The binder covers a mostly helical patch on its target, a nucleotidyltransferase domain-containing protein from the Terrabacteria group. The patch mixes nonpolar and charged side chains and is bordered by loops and a short stretch of strand.

Target sequence: MDLRQNVIESIRTLAKRNGVCKVILFGSRARGDNSARSDIDFAASGGNVAKFALDVDEETPALLSYDVVDLDRPVRQELIQDIRRDGVVLFEQQKA

The binder is a helical minibinder of 92 residues, with this starting sequence: SPARGKLRRAAALLEPDARELARKIERDGGPNARELLARVERLLSLVESARASLARGLSDAEARRRLRELRETYFDILRRYEEEREEARRAQ

The predicted pose of the binder on its target:
Amino acid sequence: MDLRQNVIESIRTLAKRNGVCKVILFGSRARGDNSARSDIDFAASGGNVAKFALDVDEETPALLSYDVVDLDRPVRQELIQDIRRDGVVLFEQQKA
Amino acid sequence: SPARGKLRRAAALLEPDARELARKIERDGGPNARELLARVERLLSLVESARASLARGLSDAEARRRLRELRETYFDILRRYEEEREEARRAQ
């Protein structure tokens, strides 16, 4: 996994703020075979995932691109398999 | 550019979320449902306009302006919706 600790901590804070129950890092950053400029791919479920994604884009460095997949909506099977294969859970909480 | 990328992602995220929010508002049927639905329709119009501008090409300044407008419009809808839900819970 190639993701800075301050980014991980920010993701956890933003997930809590938005009631998100689970955040999974996947793709090249989870595998560690990324370039420095590779996108950072998250999958999330629970709470307001759209607002979480907007807050991530607003509150993280402008030089990085973040993609957030909403697991509470239909997800292409190929993407589900990528998440299962490579996914690293960054944050998990029970619904309140 | 970072600004154009952020605008594209915001438009893609907001469209399905706004449509689902509209369905929830219709189902709930609260006293402000008509006003909230109108605000959601304005948001969807802004999303469509942003996509059209991205397809034609737009400056970074225009992308930042549109992104601010999308975020502000969406957060205002969420705030008003949450206030109405909270009031409904207190009235029960």

On the target helix, A50, A53 and L54 offer nonpolar surface, with K51 beside them and the acidic D55, D57 and E58 further along. Target N48 and R73 sit in nearby loops. The binder meets this surface with its first and third helices.

All structures and binding outcomes here are computed predictions, not measurements. Each candidate makes substitutions in the binder and is compared with the current lead, the best design up to that point.

## Candidate 1

In the binder's first helix, K6 packs against target D57 and hydrogen-bonds to its backbone. R9 forms a salt bridge with D57 and a hydrogen bond to the backbone of target Y66. Is K6→R/R9→K likely to gain or lose affinity?

Result: It is likely to lose affinity, and no reliable binding pose emerges. Both charges are preserved, so side-chain geometry may matter: lysine and arginine differ in reach and in how they donate hydrogen bonds.

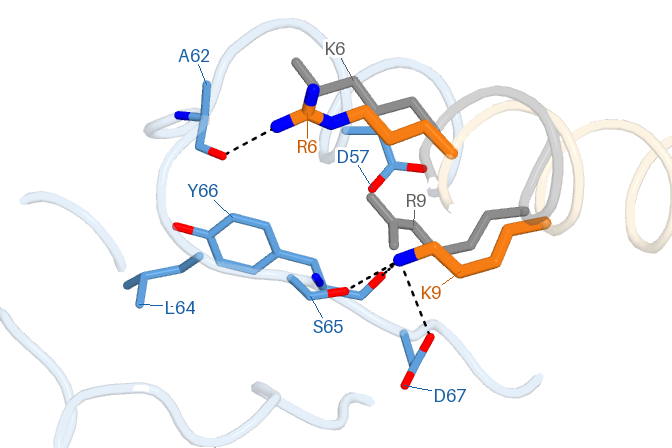
K6→R/R9→K near target D57, S65 and Y66, with old side chains in gray, new ones in orange and target residues in blue. Here and below, any dashes link polar atoms that lie close in one sampled model; the discussion ignores those that don't recur across predictions.

## Candidate 2

Binder K6 lies against target D57, and L13, two turns along the same helix, packs on target A53. How does K6→R/L13→T affect the predicted favourability of binding?

Result: It drops sharply, and the binder cannot be placed with confidence. Both candidates so far carry R6, which makes it a suspect, but neither tests it alone.

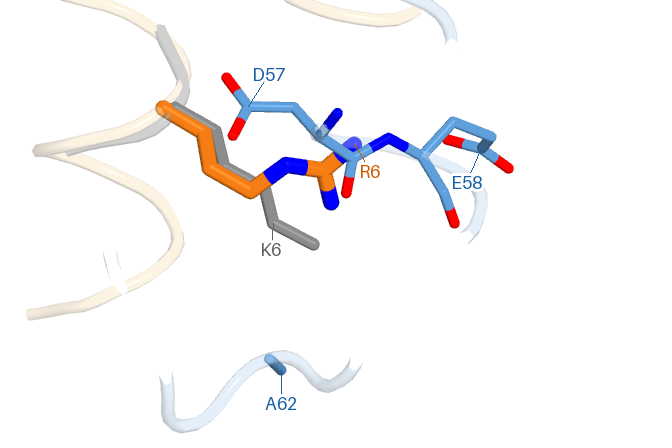
K6→R beside target D57, E58 and A62.

## Candidate 3

Binder L13 rests on target A53, while L67 in the third helix has no steady contact with the target. Does L13→T/L67→Y make a better binder in the prediction?

Result: Yes, and it becomes the current lead. T13 packs on target A50, and Y67 grazes target L54, D57 and E58, although binder Y74 loses its hydrogen bond to target N48. The smaller threonine may let the helix settle differently while tyrosine reaches toward the acidic residues, but the credit cannot be divided.

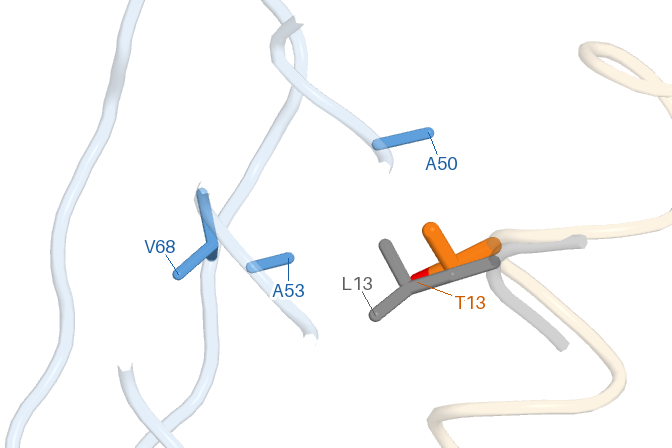
L13→T near target A50 and A53.

## Candidate 4

Binder L14 packs on target L54. From the third helix, R71 forms a salt bridge with target D55 and lies against E58. Could L14→A/R71→N boost predicted binding?

Result: No, it likely reduces binding greatly, and the pose becomes uncertain. Alanine would cover less of L54, and the short, neutral asparagine cannot replace a salt bridge. Either loss could be responsible.

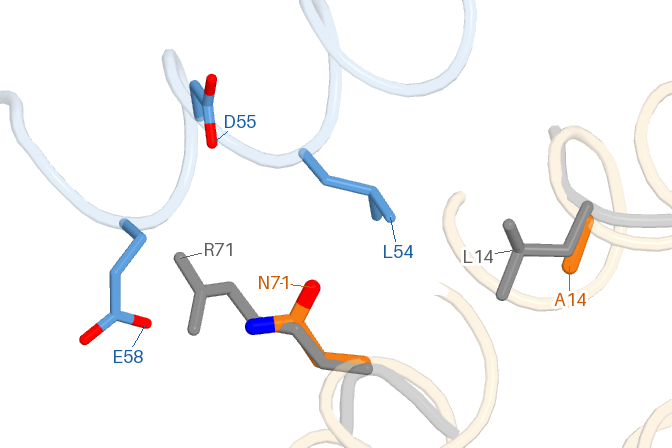
L14→A/R71→N facing target L54, D55 and E58.

## Candidate 5

Binder P16 only brushes target R73, and F75 packs on target K51. Should P16→I/F75→I be expected to gain or lose affinity?

Result: A large loss is expected, with no dependable pose. A flat ring can lie along the hydrocarbon stem of a lysine, which branched isoleucine may do less well. Removing the proline could also alter the shape of the first helix.

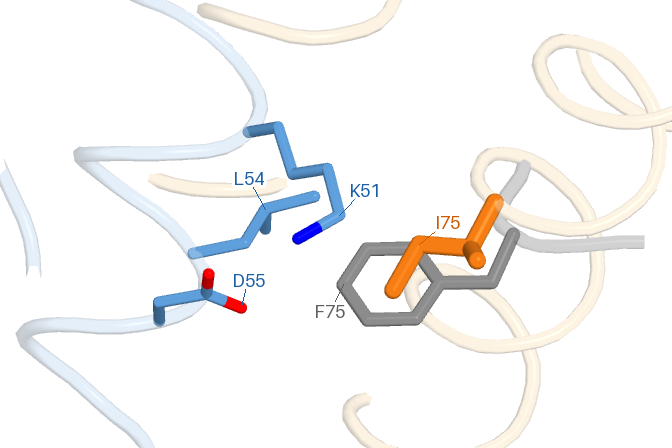
F75→I near target K51, L54 and D55.

## Candidate 6

Binder Y74 packs on both K51 and L54 of the target, while P16 sits at the edge of target R73. What does P16→W/Y74→Q do to the computed favourability of binding?

Result: It falls steeply, and the complex is no longer well defined. Glutamine gives up a broad aromatic surface, and tryptophan adds considerable bulk near R73. The effects of the two are not separated.

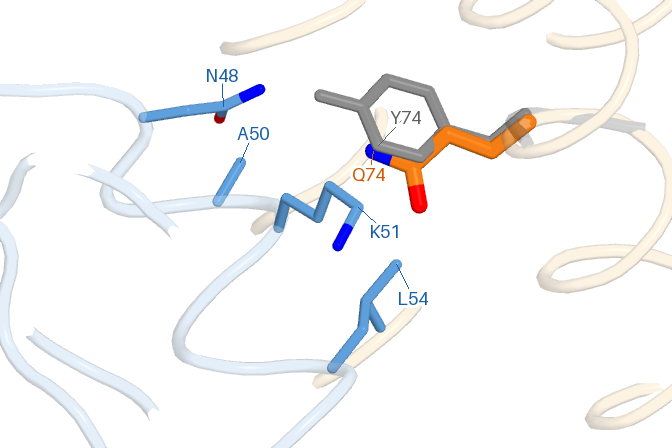
Y74→Q near target N48, K51 and L54.

## Candidate 7

Binder K6 contacts the side chain and backbone of target D57, and Y67 lightly touches target L54, D57 and E58. Is K6→N/Y67→H modelled as a better binder?

Result: No, as a far worse one, without a trustworthy pose. Both side chains get shorter and the lysine's charge goes, so the binder may lose its reach toward the target's acidic cluster.

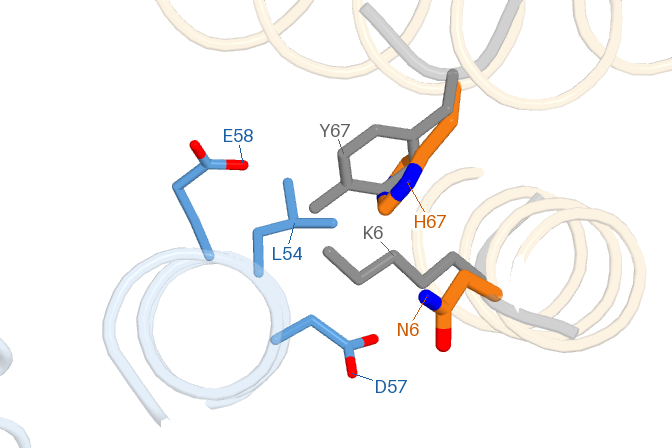
K6→N/Y67→H around target L54, D57 and E58.

## Candidate 8

Binder P16 makes only a glancing contact with target R73. Could P16→N alone strengthen predicted binding?

Result: No, it likely weakens binding severely, and the binder finds no clear placement. So light a contact does not explain this. Proline restricts the backbone and can bend a helix, so it may position its neighbours. Its loss might also account for candidates 5 and 6.

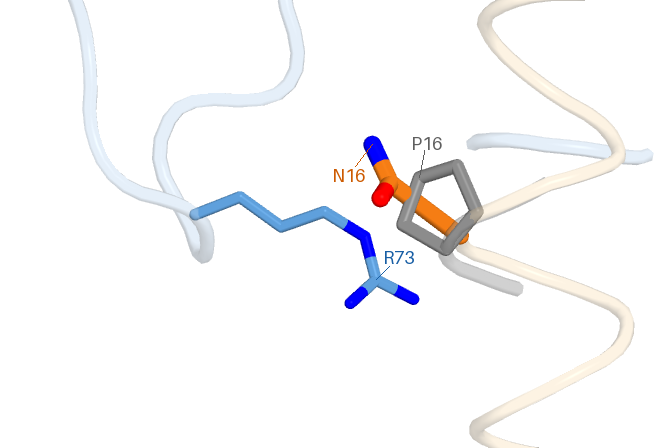
P16→N beside target R73.

## Candidate 9

Binder L78, in the third helix, packs on target K51, and P16 skims target R73. Is affinity likely to rise or fall with P16→Y/L78→V?

Result: It is likely to fall a long way, and the pose is unresolved. Valine is shorter than leucine and less suited to helices, but replacing the proline could be enough by itself.

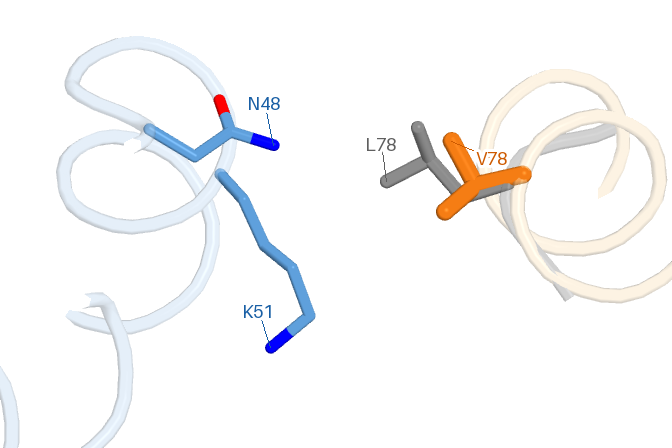
L78→V near target N48 and K51.

## Candidate 10

Binder R71 pairs with target D55 and packs on E58, while P16 lies just against target R73. How does predicted binding respond to P16→Y/R71→K?

Result: It becomes much less favourable, with no convincing pose. Lysine keeps the charge but lacks arginine's flat, hydrogen-bonding head. Because P16 changes too, this does not show whether lysine could serve at position 71.

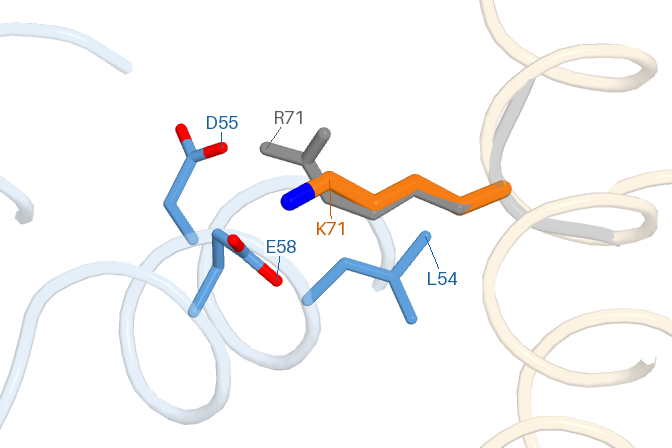
P16→Y/R71→K, showing position 71 near target L54, D55 and E58.

## Candidate 11

Binder K6 lies on target D57 and bonds to its backbone, and L14 covers target L54. Does K6→T/L14→A improve the binder in the prediction?

Result: No, it comes out far worse, and its placement is doubtful. Threonine probably cannot reach D57 as lysine does. As in candidate 4, alanine may leave L54 poorly covered, although it is again accompanied by another substitution.

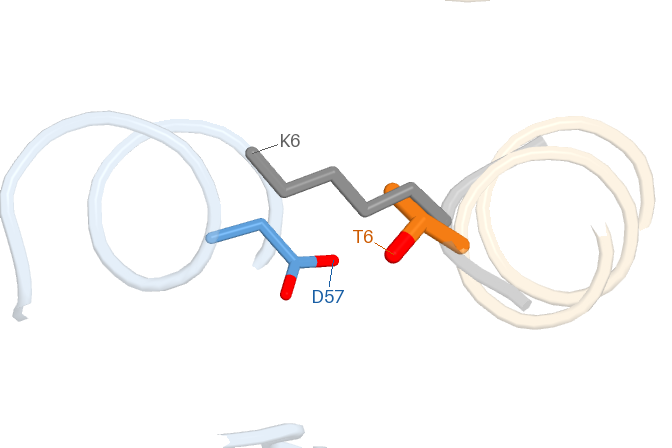
K6→T beside target D57.

## Candidate 12

Binder R9 forms a salt bridge with target D57 and bonds to the backbone of target Y66. R71 pairs with target D55 and rests on E58. Could R9→L/R71→L boost computed binding?

Result: No, binding is likely much reduced, and no firm pose remains. Leucine offers neither charge nor side-chain hydrogen bonds, so the target's aspartates would face nonpolar groups in place of their partners.

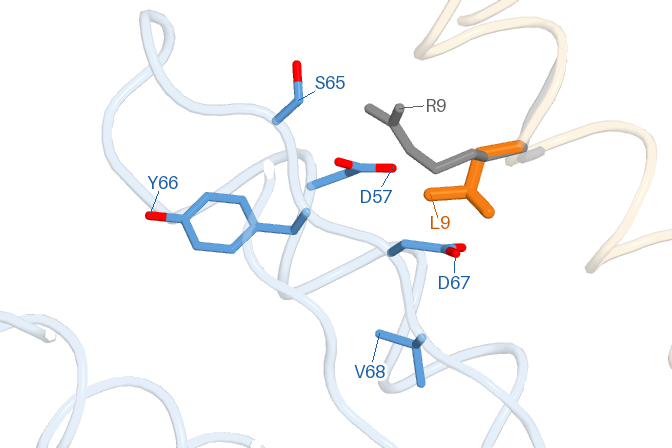
R9→L near target D57, S65 and Y66.

## Candidate 13

Binder D17 packs on target A50 and forms a salt bridge with target R73, while K6 contacts target D57. Is K6→A/D17→L likely to gain or lose affinity?

Result: It is likely to lose a great deal, with the binding mode left uncertain. Alanine gives up the lysine's reach, and leucine puts nonpolar bulk near A50 and R73. Which matters more is unknown.

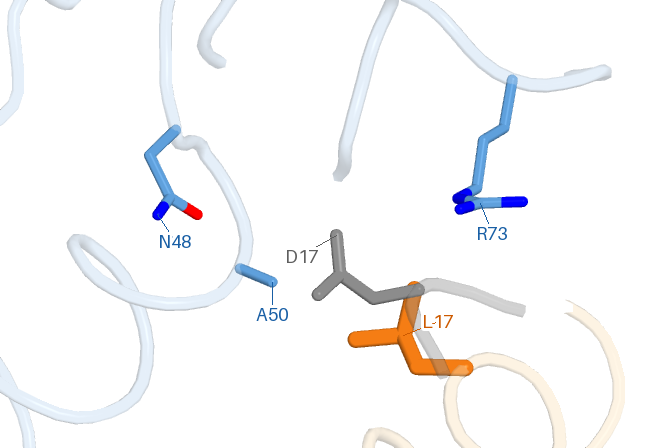
D17→L among target N48, A50 and R73.

## Candidate 14

Binder K6 packs on target D57, and P16 is in slight contact with target R73. How is the modelled favourability of binding affected by K6→R/P16→S?

Result: It goes down markedly, and the model settles on no pose. Flexible serine is unlikely to reproduce proline's backbone constraint, and R6 has so far appeared only in losing candidates.

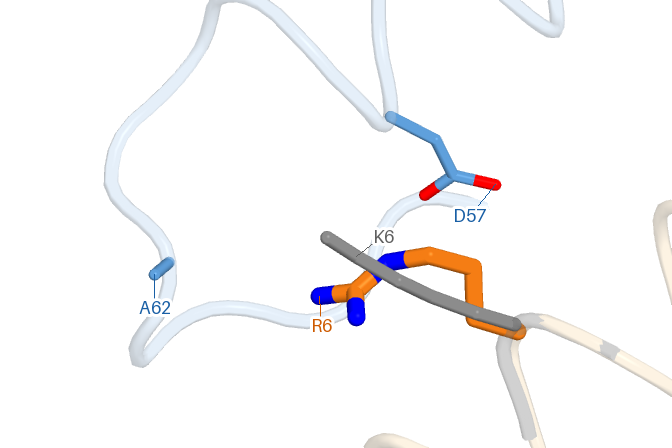
K6→R near target D57 and A62.

## Candidate 15

Binder E20, one turn beyond P16, only just reaches target R73. Does E20→D make a better binder by prediction?

Result: Yes, and it takes over as the current lead. D20 forms a salt bridge with R73, and binder Y74 regains its hydrogen bond to target N48. The charge is unchanged, so the shorter, less flexible aspartate probably holds its carboxylate in a better position.

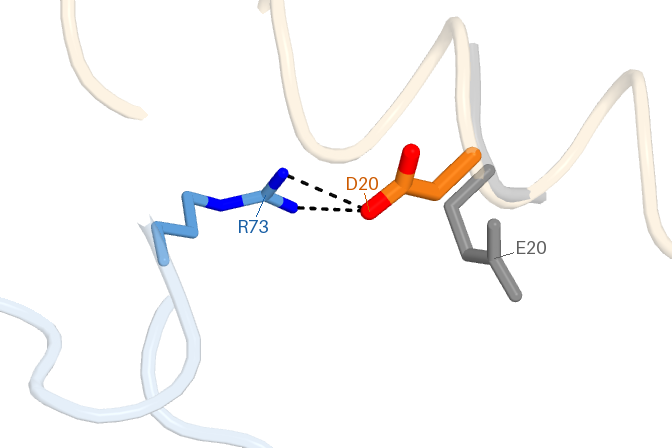
E20→D beside target R73.

## Candidate 16

In the current lead, binder K6 packs on target D57 and forms a salt bridge with E58. Could K6→R alone raise predicted affinity?

Result: No, it likely lowers affinity substantially, and the pose becomes unreliable. Keeping the charge is not enough in this setting. Arginine's larger head may fit poorly with the first helix seated as it is.

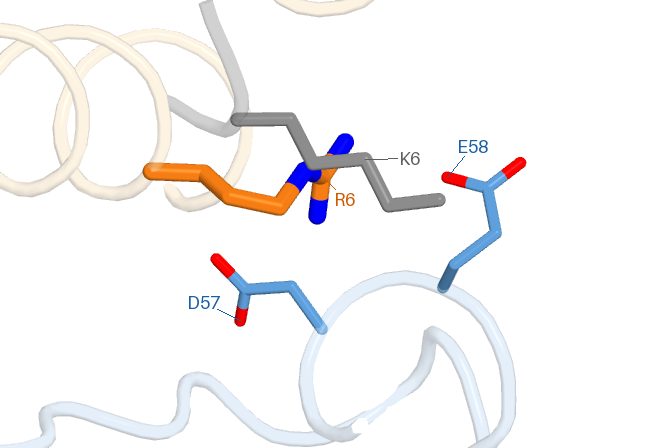
K6→R next to target D57 and E58.

## Candidate 17

Binder K6 contacts target D57 and E58, and L78 packs on target K51. Is K6→S/L78→R expected to gain or lose affinity?

Result: A heavy loss is expected, with no secure pose. Serine cannot keep the salt bridge to E58, and arginine brings a positive charge toward K51. Either could be costly.

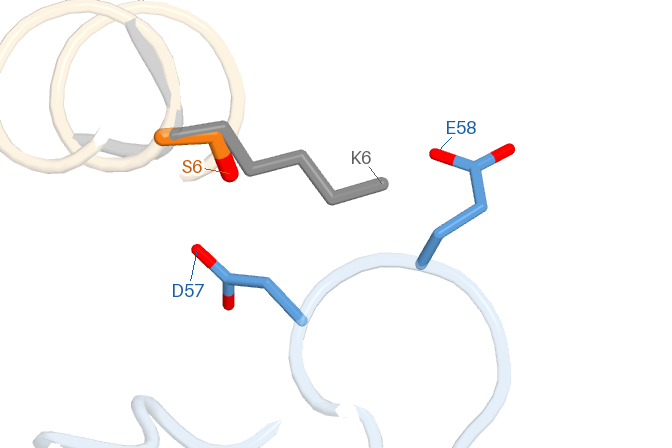
K6→S near target D57 and E58.

## Candidate 18

Binder K6 lies on target D57 and pairs with E58. D17 packs on target A50 and pairs with target R73. What happens to the predicted favourability of binding with K6→R/D17→G?

Result: It goes up, and this becomes the current lead. R6 only grazes D57 and E58, and G17 hardly meets A50. Elsewhere, binder R9 now packs on target S65, T13 packs on target L54, and Y67 hydrogen-bonds to target E58.

Since K6→R alone fares badly on the same lead, D17→G makes the difference here, though it is never tested without R6. Removing that side chain may let the first helix reseat while D20 still holds R73.

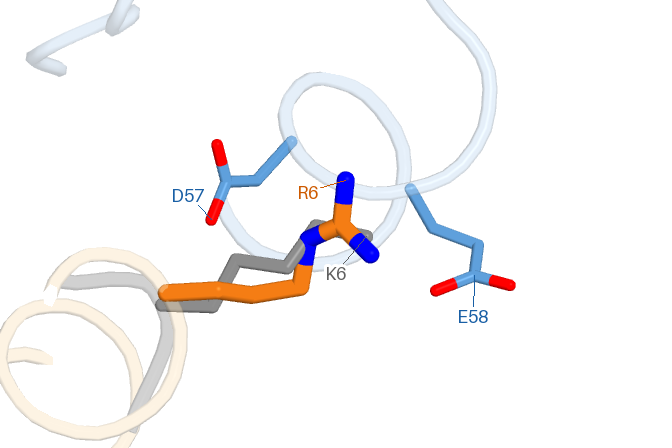
K6→R beside target D57 and E58.

## Candidate 19

Binder D20 forms a salt bridge with target R73, and R71 forms one with target D55 while packing on E58. Is D20→Q/R71→Y predicted to be a better binder?

Result: No, a far worse one, whose pose is in doubt. Both replacements are neutral, so the loss of charge pairing on opposite sides of the patch is a plausible cause.

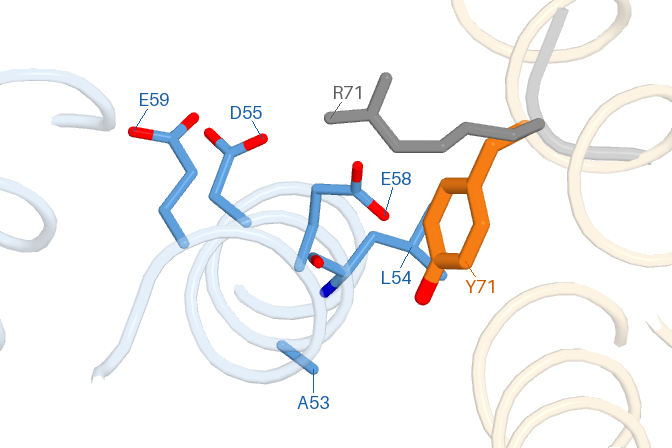
R71→Y near target L54, D55 and E58.

## What the predictions favor

The best design is candidate 18, which carries K6→R/L13→T/D17→G/E20→D/L67→Y. It has a confidently modelled interface and is predicted to bind far better than the starting design.

Final sequence: SPARGRLRRAAATLEPGARDLARKIERDGGPNARELLARVERLLSLVESARASLARGLSDAEARRRYRELRETYFDILRRYEEEREEARRAQ

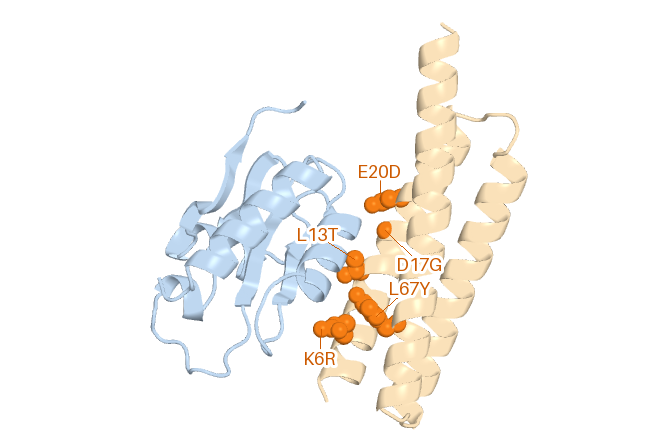
The whole final complex, with the target in pale blue, the binder in pale orange and side chains that differ from the start as orange spheres.

The predictions favor nonpolar packing in the middle of the patch. Binder T13 and L14 cover target L54, with T13 also on A50. Aromatic Y74 and F75 join L78 against target K51, and Y74 also packs on L54 and hydrogen-bonds to target N48.

Around this centre, they favor complementary charges and hydrogen bonds. Binder R9 pairs with target D57, R71 with D55 and R68 with E58, which also accepts a hydrogen bond from binder Y67. Target R73 prefers aspartate to glutamate at binder position 20. Binder R23 sits near R73 as a like charge, and no candidate tests it.

Fit appears to matter as much as charge. Proline is favored at binder position 16 despite its modest contact, and arginine at position 6 succeeds only alongside glycine at 17. The predictions argue against replacing P16 and, less firmly because those substitutions come in pairs, against shrinking L14, removing the rings at 74 and 75, or giving up the arginines at 9 and 71.